User: The target is a DUF6378 domain-containing protein, with this sequence: MNINETLSEREKTHGDFYQGAIIFDSLMEIVKNHEENLNVSHRYALTMIMGKITRILEGNAFEPDHWRDIAGYATLGGRLNVTERKDETI

The starting design is a 93-residue minibinder: GAYEIEELKYEIWLALLLYDYPDRSDPDVQAFEAAQETVAYMYFAGSEDNDALLDAIYDVYEKAEKVDEDFADEVLDLYNELEDLIAEYEAAN

Predicted starting complex, target first:
Amino acid sequence: MNINETLSEREKTHGDFYQGAIIFDSLMEIVKNHEENLNVSHRYALTMIMGKITRILEGNAFEPDHWRDIAGYATLGGRLNVTERKDETI
Amino acid sequence: GAYEIEELKYEIWLALLLYDYPDRSDPDVQAFEAAQETVAYMYFAGSEDNDALLDAIYDVYEKAEKVDEDFADEVLDLYNELEDLIAEYEAAN
């Protein structure tokens, strides 16, 4: 099976994978262009957030899990609730 | 070659990243999501240990099988394709 047929099958299984990949790549290009301002925790949190934004932009804006996940990764990336050494969840 | 391996790693990582989990209070779904997060971080960190990466992807397959058999079959197909590409590359180098 060639790669184009594989991508089509994934779109049927994962919904709009091809469209999601285009959206996600566009968002991550911006992050990569500014990564010198970011540490690894920032970059990981932003990457995961951009995945959730991708799903929202694809039409899943009313799925509460995507918004909740964004809040979780923003809390991690911003270290918003850490009063001591953070626990590793990366 | 090496570029096909990296393309497939990215494809696997992104397919996992964009997966919409069903009822996340289900312990089987929680295990699947945790296995996916291991692969996501290994790829993000630029893991050079292909055997460890393949093992982590296989773990995703095993966890996904209890939640979404069609997606699990897709993961297994991608796993087998990646394993074959890596084996071919290593035999040539």

Where do they meet?

Model: Binder helix 1 lies across target F17, F24, M48 and G51. In the following loop, binder D20 pairs with target R55, and binder R24 with target D65 and D69. Binder helix 2 rests against target V40, R43 and Y44. None of these binders has been made or assayed; structures and binding effects alike are predictions.

User: Call the best design at each point the parent sequence. What does the binder substitution F71E do?

Model: It gives a large predicted loss of affinity. F71, in binder helix 4, has no consistent target contact, yet the variant cannot be placed reliably on the target. Interface contacts do not explain this; the phenylalanine may support the binder's own fold.

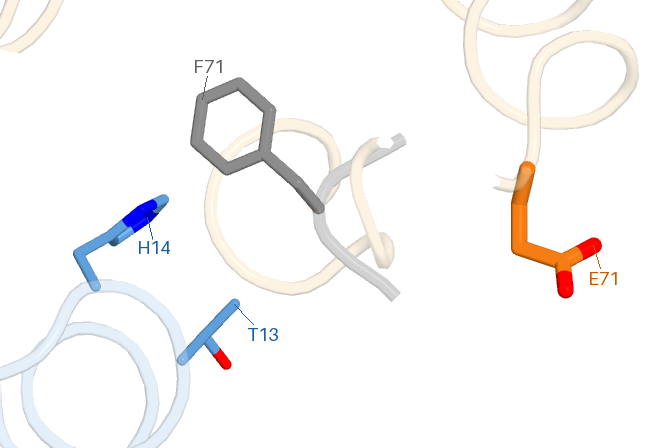
F71E overlaid on the parent's pose near target T13 and H14, with the old side chain gray, the new one orange and target residues blue. Throughout, dashed lines are the polar contacts of just the one model drawn; the text goes by what most predictions agree on, which may be fewer bonds.

User: What about Y41K/F44E, in helix 2?

Model: The pair is expected to hurt badly. Binder Y41 only grazes target Y44, while binder F44 sits against target V40, R43 and Y44. With both rings replaced by charged side chains, no dependable binding arrangement emerges. Lost nonpolar packing is a plausible cause, but neither substitution can be blamed alone.

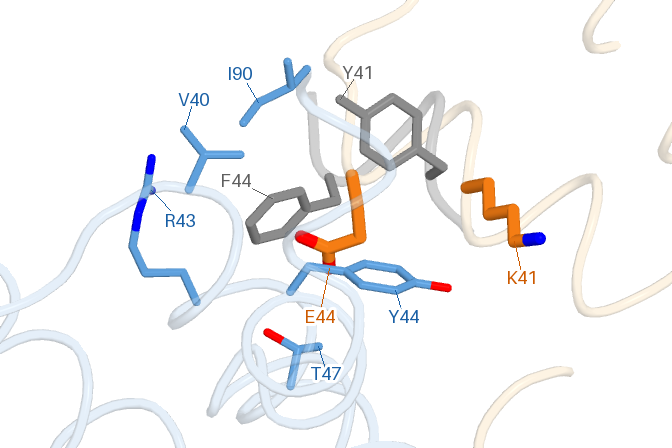
Y41K/F44E with target V40, R43, Y44 and T47.

User: And A15K, in helix 1?

Model: Predicted affinity increases, and A15K joins the parent sequence. Alanine and lysine both touch target F17, so no new partner accounts for the gain. Lysine's long hydrocarbon stem may cover the ring better while leaving its charge exposed.

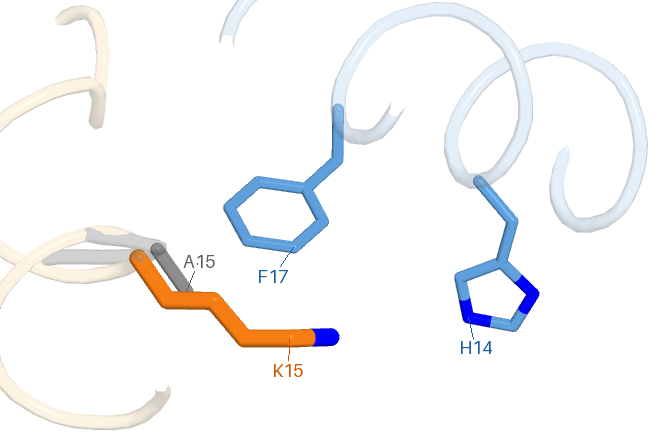
A15K beside target H14 and F17.

User: How does L18T/F44L compare with that parent?

Model: Predicted affinity falls sharply. Binder L18, in helix 1, nestles among target F17, G20, G51, T54 and R55, with a backbone hydrogen bond to R55. Threonine is shorter and more polar, and F44L removes the ring facing target V40, R43 and Y44. The variant's placement is uncertain, and the two effects cannot be separated.

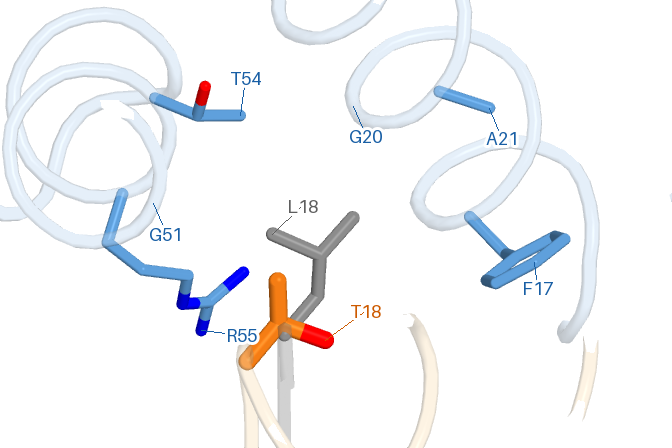
The L18T substitution among target F17, G20, G51, T54 and R55.

User: What happens with L18Y alone?

Model: It brings a large predicted loss. Tyrosine keeps the backbone bond to target R55 and adds a hydrogen bond to target E58, but gives up target G51 and T54. Binder D20 also loses its bond to target N60. The ring probably fits poorly where leucine sits against the two glycines, and an added hydrogen bond does not appear to compensate.

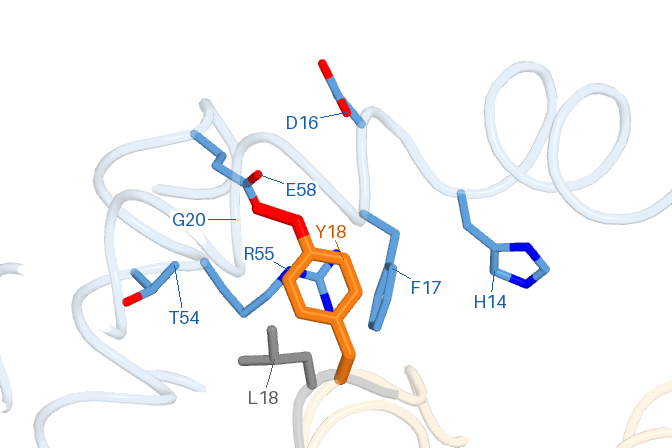
L18Y with target F17, G20, T54, R55 and E58.

User: What does E11Y do in helix 1?

Model: Predicted affinity is essentially unchanged, so the parent sequence stays. Binder E11 only brushes target F17, whereas tyrosine lies against target L7, R10 and F17. Binder Y10 gains target I3, and binder E81 pairs with target R10. However, Y10 loses its hydrogen bond to target D25, and binder L17 leaves target G51. These changes may cancel out.

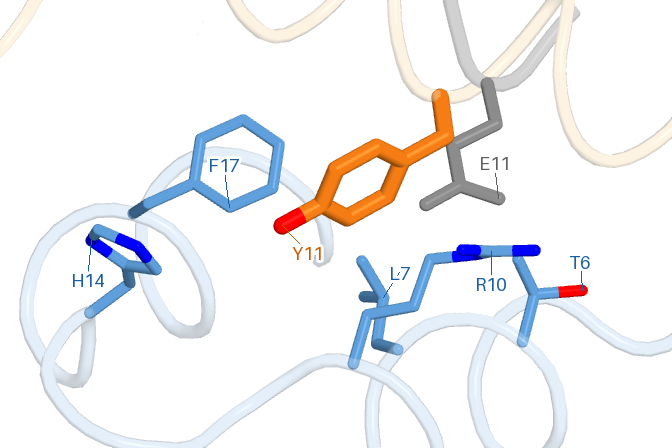
E11Y near target L7, R10 and F17.

User: And F44V?

Model: It is expected to make little difference and is not carried forward. Valine keeps target R43 and Y44 and trades target V40 for T47. Elsewhere, binder E37 gains a hydrogen bond to target Y73, and binder D70 a salt bridge to target R10, perhaps offsetting the smaller side chain.

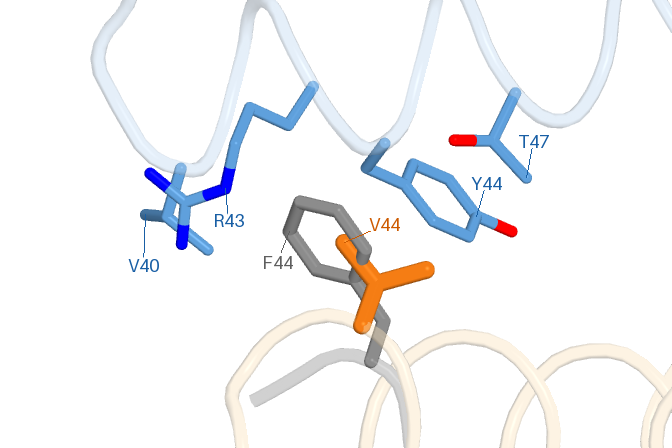
F44V facing target V40, R43, Y44 and T47.

User: How about F44M?

Model: Predicted affinity decreases. Methionine touches target Y44 and T47 but lacks phenylalanine's contacts with target V40 and R43, and the binder shifts on the target. Being hydrophobic seems insufficient here; a flexible chain may seat helix 2 less well.

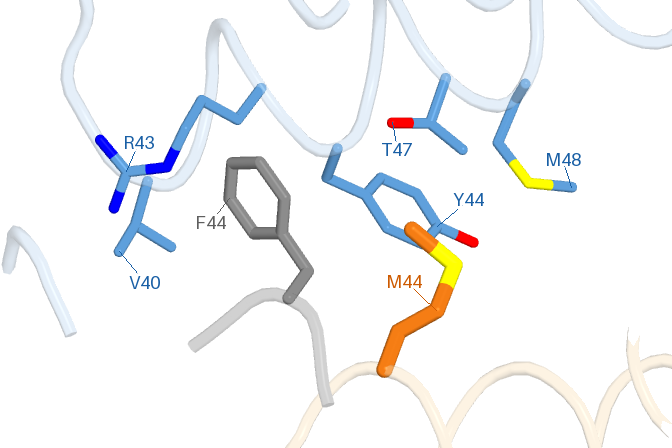
F44M with target V40, R43, Y44, T47 and M48.

User: What about A40I, also in helix 2?

Model: This is a predicted gain, making the parent sequence A15K/A40I. Alanine hardly reaches target Y44, while isoleucine packs against target M48, probably filling spare room with nonpolar surface. An unfavorable approach between binder E33 and target D69, both negative, also disappears in this model.

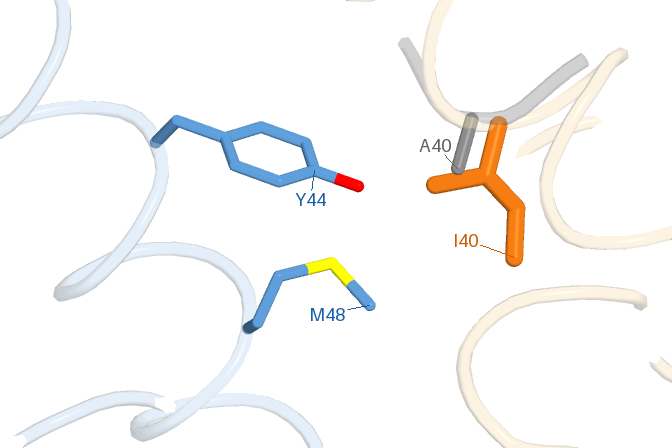
A40I beside target Y44 and M48.

User: What does F44V do in this background?

Model: Here it is expected to hurt, so F44 stays. Valine again exchanges target V40 for T47. Binder E37, I40 and Y41 gain contacts with target Y73, Y44 and V40, respectively, so the contacts do not readily explain the loss. A substitution tolerated in one parent need not be tolerated once a neighbor changes.

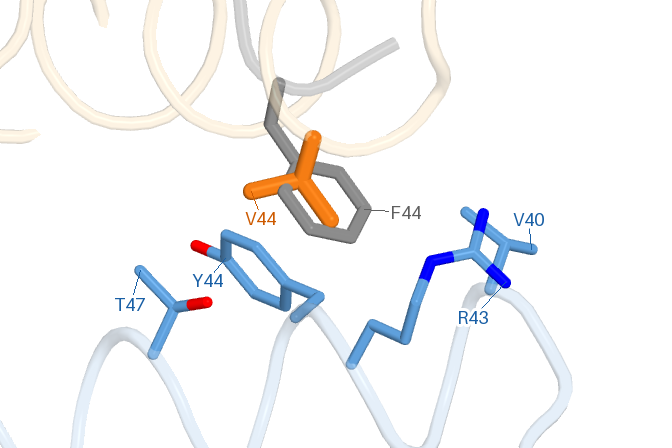
F44V in the A15K/A40I background, with target V40, R43, Y44 and T47.

User: And R24E, in the loop?

Model: Predicted affinity drops steeply. Arginine forms salt bridges with target D65 and D69; glutamate puts a negative charge beside both, presumably turning attraction into repulsion. Binder L17 and L18 also lose target G51. New contacts from binder L18 to target F24 and from binder E37 to target Y73 do not rescue the variant.

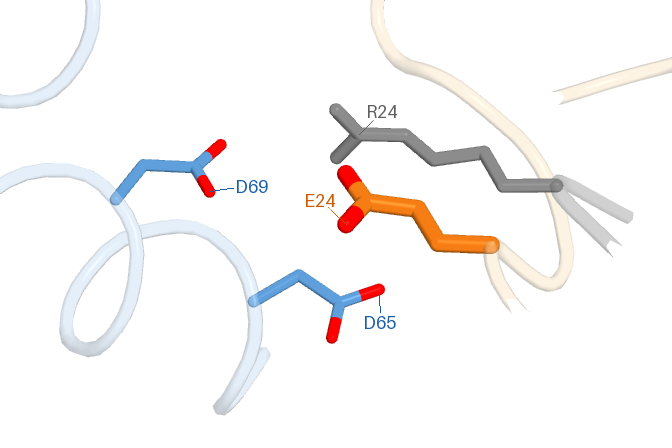
R24E opposite target D65 and D69.

User: How does L18E fare?

Model: The predicted loss is large. Leucine fits against target G20, G51, T54 and R55, whereas the glutamate variant has no reliable bound position. Even with positive R55 nearby, stripping water from a carboxylate in this close-packed spot is probably too costly.

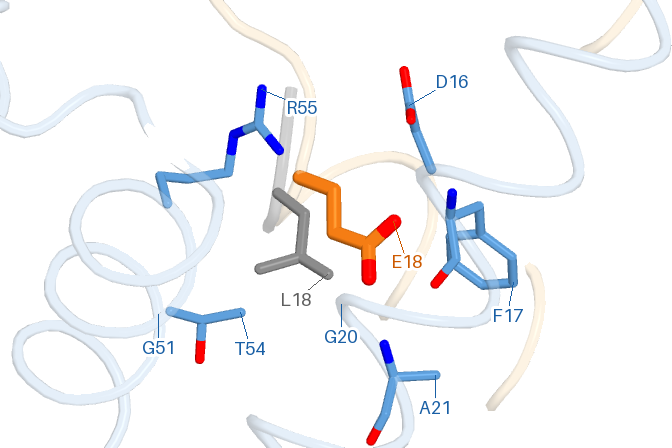
L18E overlaid on the parent's pose, near target G20, G51, T54 and R55.

User: What about E11Y/W13F, both in helix 1?

Model: Together they are expected to help, and both enter the parent sequence. Where binder E11 touches only target F17, tyrosine also reaches target T6, L7 and R10 and hydrogen-bonds to the target's E11. Binder F13 keeps tryptophan's contact with target F24 but loses target T47. Binder E7 and Y10 both gain target M1.

There are apparent costs: binder E7 nears the like-charged target E5, binder L14 leaves target A21, and binder D20 loses its bond to target N60. E11Y alone is neutral in an earlier parent and W13F has no single variant, so the credit belongs to the pair.

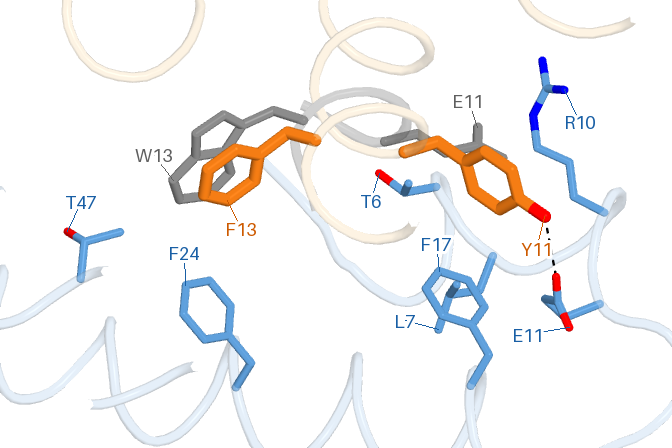
E11Y/W13F with target T6, L7, R10, E11, F17, F24 and T47.

User: What does L14V do on the same helix?

Model: Predicted affinity decreases greatly. Valine retains leucine's partners, target F17 and F24, and even adds target A21. However, the parent's salt bridge from binder K15 to target E11 is lost, as is the backbone bond from binder L18 to target R55. Valine is shorter and less suited to helices, so it may alter how helix 1 sits.

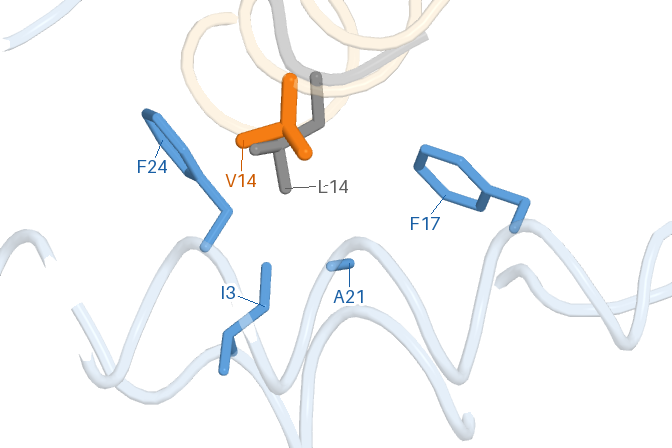
L14V among target F17, A21 and F24.

User: And Y11L/F44Y?

Model: That combination is expected to hurt severely. Binder L11 touches target E11 and F17 but lacks tyrosine's hydrogen bond and its reach to target T6, L7 and R10. The binder's new Y44 hydrogen-bonds to the backbone of target Y44 but loses target V40, and binder E7 leaves target M1. Reduced packing at either site could contribute.

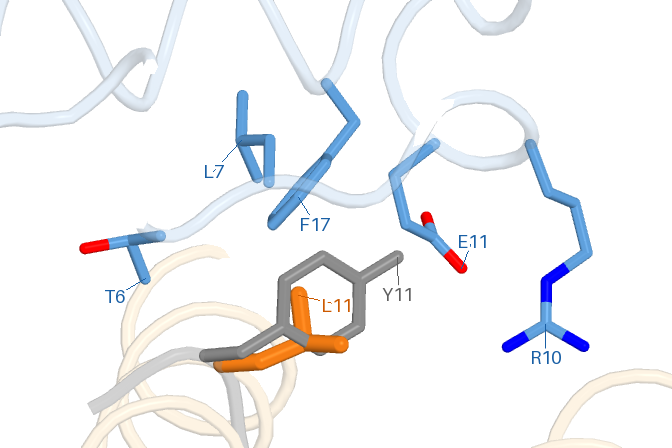
The Y11L substitution near target T6, L7, R10, E11 and F17.

User: What happens with Y10L, in helix 1?

Model: The result is a predicted loss. Leucine still touches target M1 and I3 but has no hydroxyl to bond with target D25, which may be the cause. Binder E7 also loses target M1, and binder Y11 loses target L7. Hydrogen bonds gained from binder D20 to target N60 and from binder E37 to target Y73 do not make up the difference.

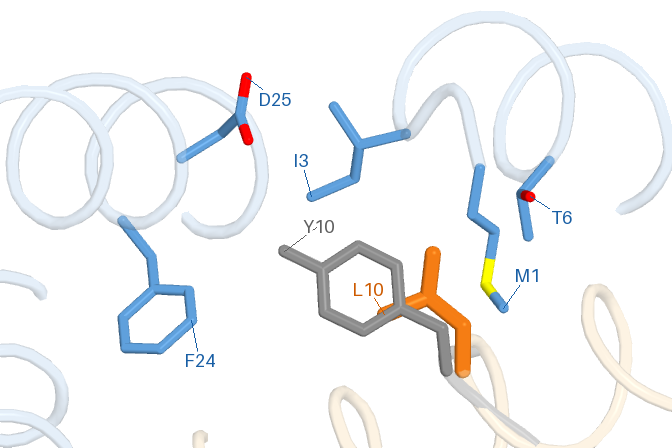
Y10L with target M1, I3 and D25.

User: Which design is best overall?

Model: E11Y/W13F/A15K/A40I, with a large predicted gain over the start and a confidently modelled interface. Its sequence is: GAYEIEELKYYIFLKLLLYDYPDRSDPDVQAFEAAQETVIYMYFAGSEDNDALLDAIYDVYEKAEKVDEDFADEVLDLYNELEDLIAEYEAAN

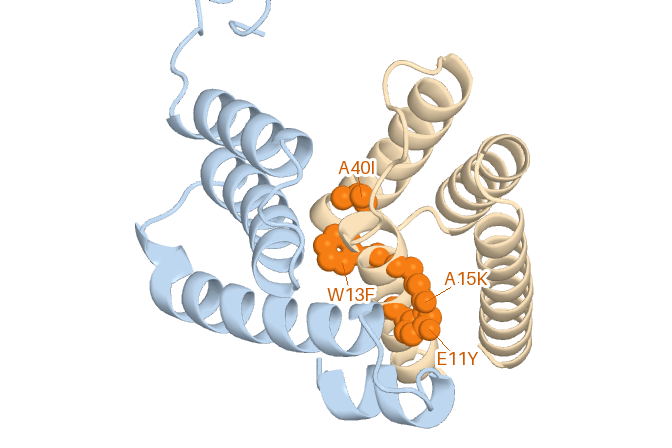
The final complex, with the target pale blue, the binder pale orange and side chains that differ from the start as orange spheres.

User: What does this target want from a binder?

Model: The predictions favor a closely fitted nonpolar face on helix 1: leucine at binder 14 against target F17 and F24, and leucine at 18 against target G20 and G51. Binder L17 shares that face, though no variant probes it. Tyrosine at binder 10 combines packing with a hydrogen bond to target D25. Binder Y11 and F13 are favored together, and K15 both touches target F17 and pairs with target E11 in the final model.

In the loop, the predictions favor complementary charge, particularly binder R24 facing target D65 and D69. On helix 2, they favor isoleucine at 40 against target M48 and phenylalanine at 44 against target V40, R43 and Y44.

They argue against glutamate at binder 18, 24 or 71, tyrosine at 18, valine at 14, leucine at 10 and methionine at 44, as well as valine at 44 once I40 is present. Extra contacts alone are a poor guide, since several variants gain a hydrogen bond while losing predicted affinity.